# Interface changes in an antibody Fv against a bacterial YwbE family protein

The starting design is an antibody Fv that meets its target, a bacterial YwbE family protein, with loops from both chains. All structures and binding outcomes here are computed, not measured.

Target: MNGKNRKDIAAGLEVEIVLKQDQRTGKRTRGIVKDILTNSSTHPHGIKVRLTDGQVGRVQEIIRKGQ

Starting design: VH: EVQLVESGGGLVQPGGSLRLSCAASGFTFSLHWMNWVRQAPGKGLEWVGEINIKVNGYTTHYAESVKGRFTISRDDSKNSLYLQMNSLKTEDTAVYYCAREFHPIYTSSGPKDLSDPWGQGTTVTVSS VL: DIVMTQTPLSLSVTPGQPASISCKSSQSYVFKFGIIEPNWVLQKPGQSPQRLIYEISNRLSGVPDRFSGSGSGTDFTLKISRVEAEDVGVYYCMQDLGGTTFGQGTKLEIK

Numbering is sequential along each chain. CDR-H3 lies along target residues D35 to N39 and reaches R6 and R50, while CDR-H2 covers target D53 to Q55. CDR-L1 meets the target around Q23 and at H43 and R58. Heavy-chain W33 and light-chain D96 both contact target K20.

## 1. Heavy-chain V55->K

Heavy-chain V55, in CDR-H2, rests against target D53 and Q55. It would seem that V55->K leaves predicted affinity where it was, so the start remains the working design. Lysine touches the same residues without forming a salt bridge to D53, which may explain why its charge adds little. Heavy-chain H32 gains a hydrogen bond to target R50.

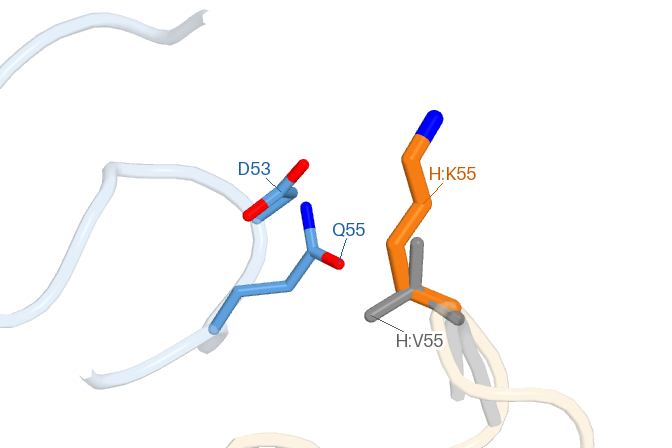
Heavy-chain V55->K beside target D53 and Q55, with the old side chain gray, the new one orange and target residues blue. Each close-up shows one of several predicted models, with close polar atoms joined by dashes; a bond that most other predictions lack is treated as absent in the text.

## 2. Light-chain K32->L/F33->G

In CDR-L1, K32 has no stable target contact, while F33 lies against target V18, Q23 and G26. The predicted binding outlook is likely neutral, and neither change is kept. L32 now meets target Q23, G33 only grazes the surface, and light-chain E37 loses its hydrogen bond to target H43. The leucine may partly offset the missing ring.

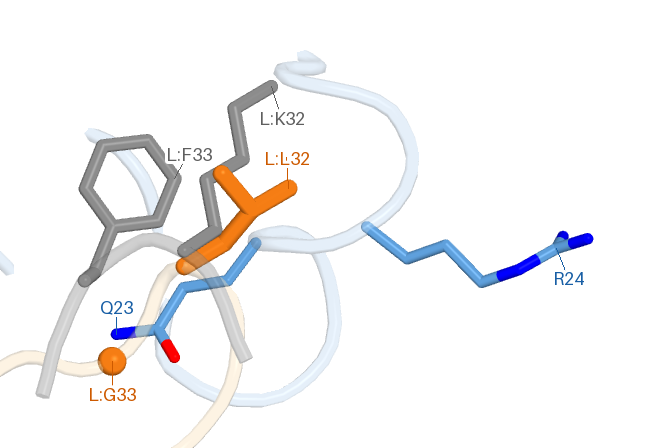
Light-chain K32->L/F33->G near target Q23 and R24, with the old binder laid onto the new pose.

## 3. Light-chain F33->I

This mutant puts a branched aliphatic side chain in place of the ring touching target V18, Q23 and G26. Following F33->I, the Fv is predicted to bind as strongly as before, and F33 stays. Isoleucine retains the V18 and Q23 contacts and adds a backbone hydrogen bond to target H45, suggesting that the ring is dispensable.

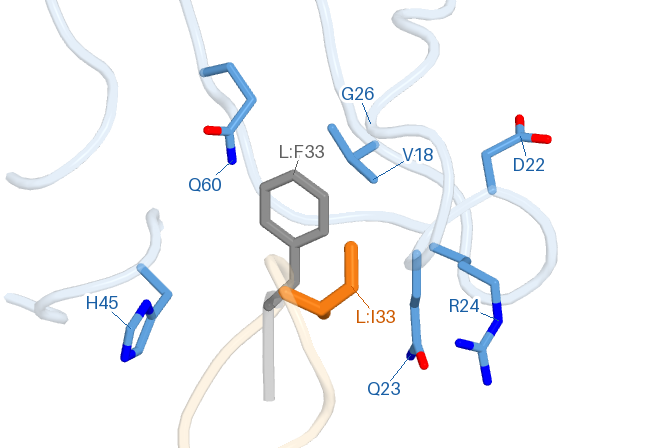
Light-chain F33->I among target V18, Q23, G26 and H45.

## 4. Heavy-chain Y106->D/light-chain F31->N

Heavy-chain Y106, in CDR-H3, shares a backbone hydrogen bond with target I36 and covers L37, T38 and N39. Light-chain F31 touches target R24. With these changes, the working design is expected to be matched as a binder, and it is retained.

D106 forms a salt bridge with target R50 but sits near the like charge of target D35, and N31 touches target Q23 and R24. Heavy-chain E101 loses its own bridge to R50, and heavy-chain L31 and N56 also lose contacts, so gains and losses plausibly cancel.

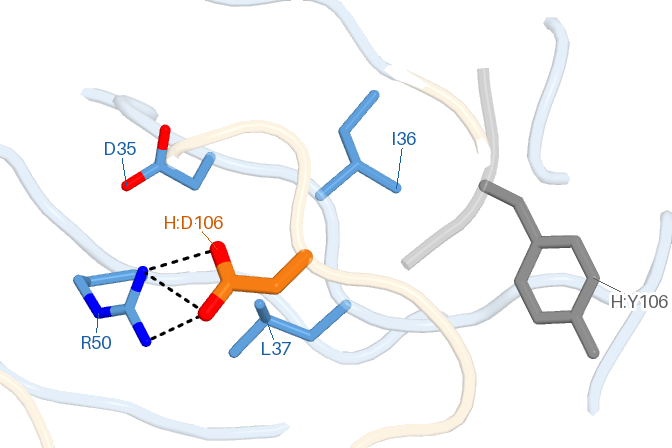
Heavy-chain Y106->D near target D35, I36, L37 and R50, with the old binder laid onto the new pose.

## 5. Light-chain K32->D

This change reverses the charge of a CDR-L1 residue with no lasting target contact. In the model, the mutant binds as strongly as the working design, and it is not adopted. Aspartate also finds no partner, which probably makes the charge unimportant here, although light-chain F33 loses contact with target G26.

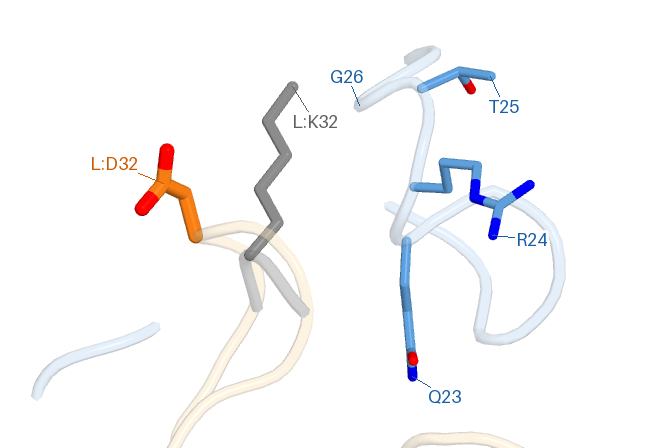
Light-chain K32->D near target Q23, R24, T25 and G26.

## 6. Heavy-chain Y106->D

The tyrosine lying along target I36 to N39 is now replaced on its own. Predicted affinity appears unchanged, and Y106 stays. Aspartate again takes over the salt bridge to target R50 from heavy-chain E101, approaches target D35 and gives up the backbone bond to target I36. Exchanging one salt bridge for another seems to bring no net benefit.

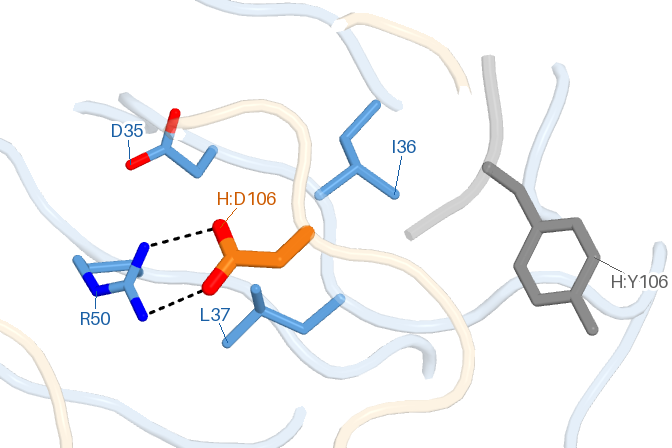
Heavy-chain Y106->D with target D35, I36, L37 and R50, the old binder superposed on the new pose.

## 7. Light-chain E37->H

Light-chain E37, in CDR-L1, forms a hydrogen bond with target H43 and a salt bridge with target R58. The computed binding outlook is strongly negative, and E37 is retained. The mutant cannot be placed reliably on the target, so its contacts are unknown. A likely cause is that histidine, shorter and mostly neutral, cannot replace a carboxylate paired with arginine.

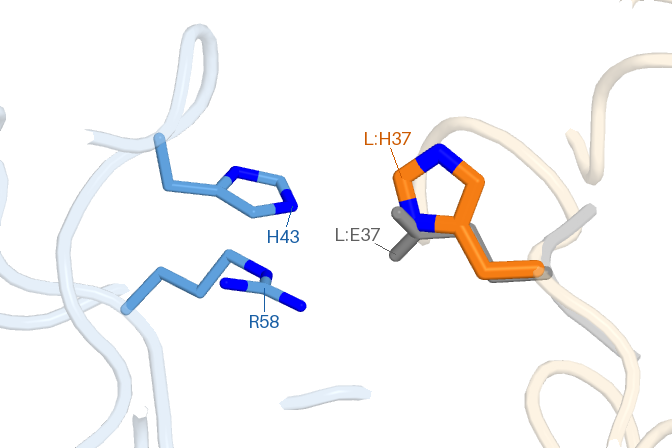
Light-chain E37->H near target H43 and R58, with the mutant laid onto the earlier design's pose.

## 8. Light-chain I35->M

Light-chain I35, in CDR-L1, only brushes target H45. Following I35->M, the Fv is predicted to bind more strongly, and this mutant becomes the working design. Methionine lies against target P44 and H45, and light-chain E37 fits more closely against target H43. The longer, more flexible side chain probably reaches this loop more easily.

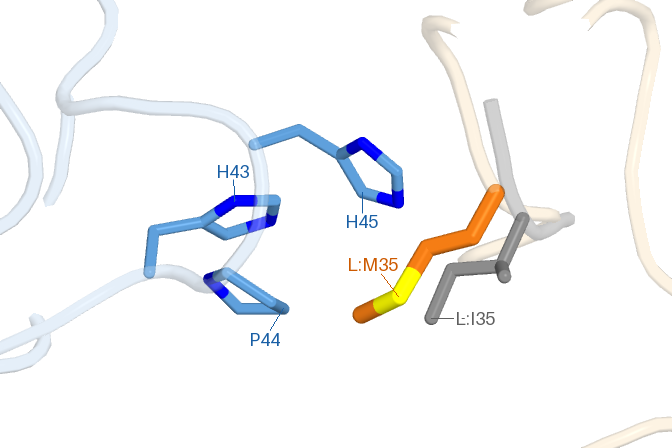
Light-chain I35->M beside target H43, P44 and H45.

## 9. Light-chain F31->Y

In the working design, light-chain F31 contacts target Q23 and R24. If tyrosine takes its place, modelled binding is about equal, so the change is dropped. The ring touches the same residues, and the added hydroxyl apparently finds no useful partner.

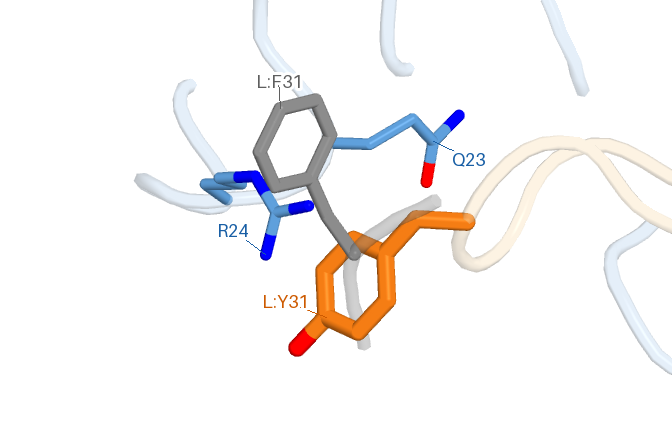
Light-chain F31->Y against target Q23 and R24.

## 10. Heavy-chain E101->F

Heavy-chain E101, in CDR-H3, pairs with target R50 in the starting design but has no persistent target contact in the working design. The mutant is predicted to bind far less strongly and is discarded. No dependable pose emerges, so contacts do not explain the result. A bulky ring might distort the loop, or the acid might matter for its charge near R50.

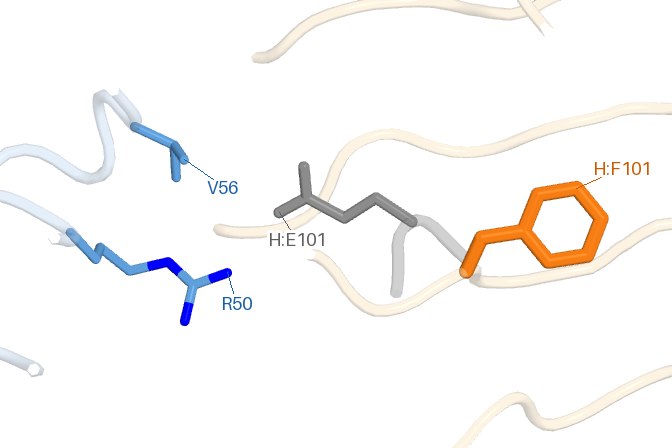
Heavy-chain E101->F near target R50 and V56, with the mutant laid onto the earlier design's pose.

## 11. Heavy-chain I105->V/light-chain L97->W

Heavy-chain I105, in CDR-H3, touches target D35, and light-chain L97, in CDR-L3, touches target Q23. The pair would seem to leave computed affinity where it was, and it is not carried forward. Both contacts persist, with V105 also reaching target L37 and W97 target K20. Loss of a hydrogen bond between light-chain N58 and target N39 may offset these gains.

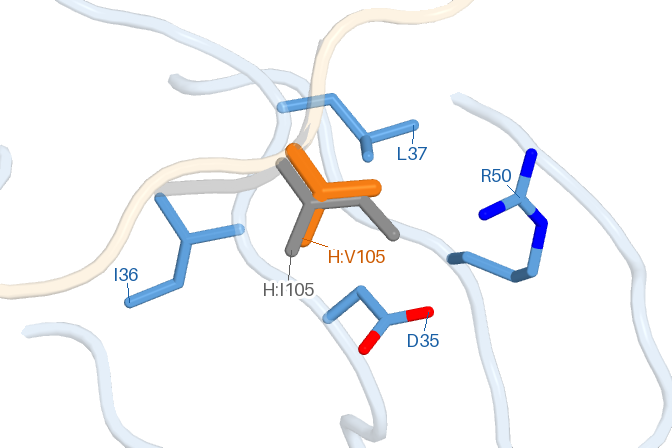
Heavy-chain I105->V near target D35, I36, L37 and R50.

## 12. Light-chain Y29->F

This change removes the hydroxyl from a CDR-L1 residue that makes no consistent target contact. The outlook for predicted binding is likely neutral, and Y29 stays. Phenylalanine is equally unengaged, so the hydroxyl seems to contribute little in this pose. Light-chain M35 and E37 lose some packing against target P44 and H43, at no evident cost.

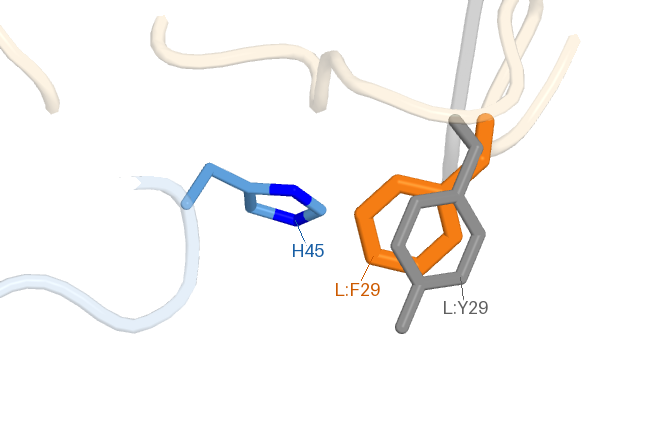
Light-chain Y29->F near target H45.

## 13. Light-chain F31->G

This mutant removes the CDR-L1 ring that rests against target Q23 and R24. Following F31->G, the Fv is expected to bind more strongly, and it becomes the working design.

Glycine itself makes only glancing contact. However, light-chain Y29 now lies against target H45 and hydrogen-bonds to it, and light-chain G34 gains a backbone hydrogen bond to target Q23, while light-chain M35 leaves target P44. Glycine probably lets the loop settle in a way that phenylalanine, tyrosine and asparagine do not.

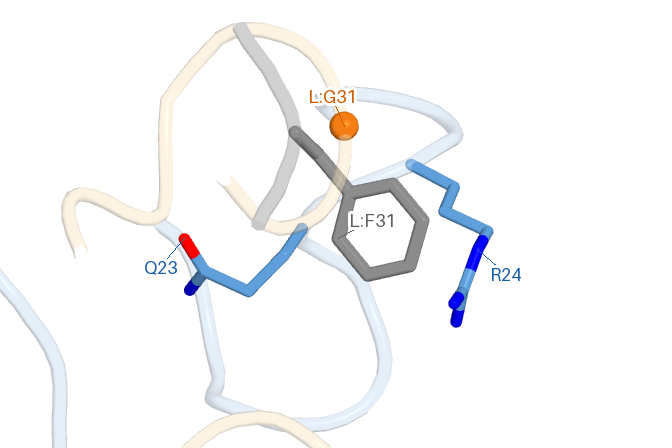
Light-chain F31->G beside target Q23 and R24.

## 14. Light-chain K32->L

Light-chain K32 now skims target Q23. If leucine replaces it, the working design is predicted to be the better binder, so K32 stays. L32 gains contact with target V18 and G26 and a backbone bond with Q23. However, light-chain Y29 loses its hold on target H45, and heavy-chain E50 loses a salt bridge with target K20. The local gain appears to cost more valuable contacts elsewhere.

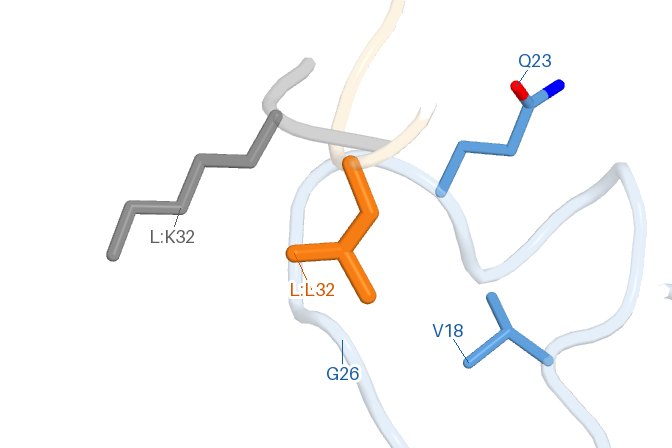
Light-chain K32->L among target V18, Q23 and G26.

## 15. Heavy-chain L31->N/light-chain G31->E

Heavy-chain L31, in CDR-H1, sits against target G54, and light-chain G31 grazes target Q23 and R24. In the prediction, this mutant binds far less strongly than the working design, which is kept. N31 makes only marginal contacts and E31 no stable ones. The bridge from heavy-chain E50 to target K20 and the bond from light-chain G34 to target Q23 both disappear. Lost packing and lost loop flexibility are both plausible causes, but neither change is tested alone.

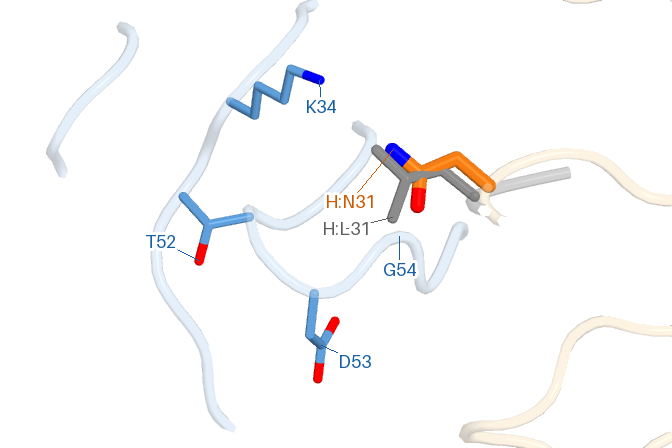
Heavy-chain L31->N near target K34, T52, D53 and G54.

## 16. Light-chain M35->I/L60->D

Light-chain M35, which touches target H45, returns to isoleucine, while L60 in CDR-L2 has no regular target contact. It would seem that the pair raises predicted affinity, and both changes enter the working design.

I35 keeps the H45 contact, D60 stays unengaged, and heavy-chain Y106 gains a backbone hydrogen bond to target R6. Methionine may have lost its advantage once it no longer reached target P44. Contacts at the changed positions do not explain the gain, and neither change can be credited alone.

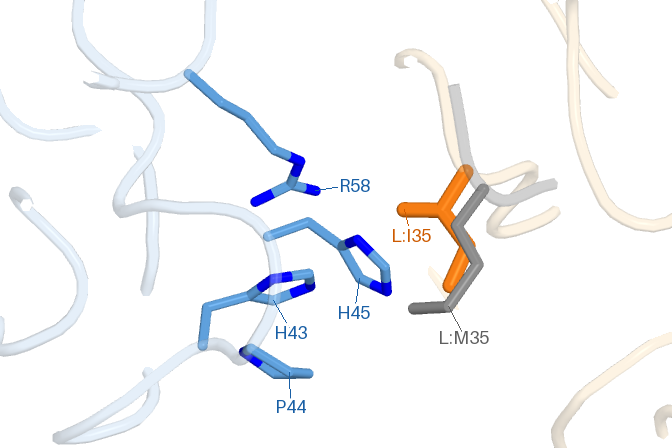
Light-chain M35->I near target H43, P44, H45 and R58.

## 17. Heavy-chain Y106->D/T107->D

Both CDR-H3 residues make backbone hydrogen bonds to target R6, and Y106 also lies along target I36 to N39. The predicted binding outlook is strongly negative, and the mutant is set aside.

D106 bridges to target R50, but both aspartates lie near target D35. The bonds to target R6 and I36 are gone, as is the contact of heavy-chain H103 with target V56. Y106->D alone is tolerated in an earlier background, so accumulated negative charge is a plausible cause, though T107->D is not isolated.

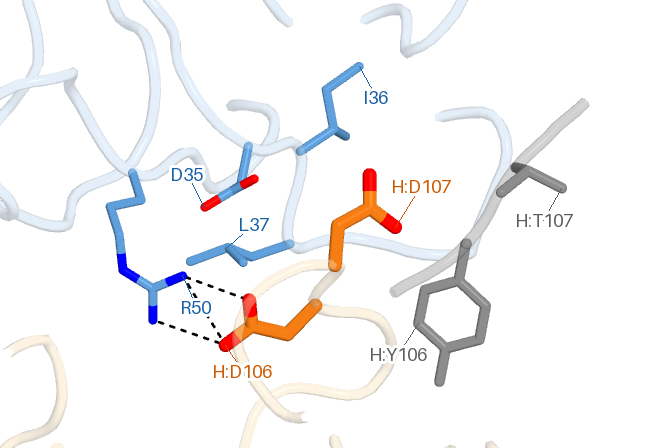
Heavy-chain Y106->D/T107->D near target D35, I36, L37 and R50, with the old binder laid onto the new pose.

## The final design and what the target favors

The best design is mutant 16, which differs from the start by light-chain F31->G/L60->D. It is predicted to bind far better than the starting design, and its interface is modelled with moderate confidence.

Final design: VH: EVQLVESGGGLVQPGGSLRLSCAASGFTFSLHWMNWVRQAPGKGLEWVGEINIKVNGYTTHYAESVKGRFTISRDDSKNSLYLQMNSLKTEDTAVYYCAREFHPIYTSSGPKDLSDPWGQGTTVTVSS VL: DIVMTQTPLSLSVTPGQPASISCKSSQSYVGKFGIIEPNWVLQKPGQSPQRLIYEISNRDSGVPDRFSGSGSGTDFTLKISRVEAEDVGVYYCMQDLGGTTFGQGTKLEIK

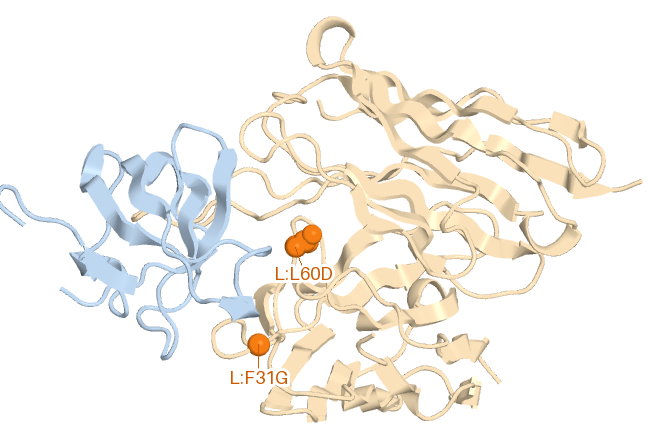
The final complex, with the target pale blue, the binder pale orange and side chains that differ from the start as orange spheres.

In the light chain, the predictions favor an acid at position 37, facing target H43 and R58. They also favor glycine at 31, which appears to let Y29 reach target H45 and the CDR-L1 backbone bond with target Q23. Light-chain position 35 suits a hydrophobic side chain against target H45, with the choice of isoleucine or methionine apparently depending on context. Light-chain D60 accompanies a gain, but its role is unresolved.

In the heavy chain, the predictions favor glutamate over phenylalanine at 101, even without a direct contact. The final model has heavy-chain Y106 and T107 holding target R6 through backbone bonds, and heavy-chain L31 and I53 covering target G54. It also pairs heavy-chain E50 with target K20, and light-chain E55 with target K48 and R58, although neither acid is varied.

The predictions disfavor histidine at light-chain 37, leucine at light-chain 32 next to G31, the combination of heavy-chain N31 and light-chain E31, and clustered acids near target D35. Extra local contact does not by itself improve predicted binding, so each change is best judged by its effect on the whole interface.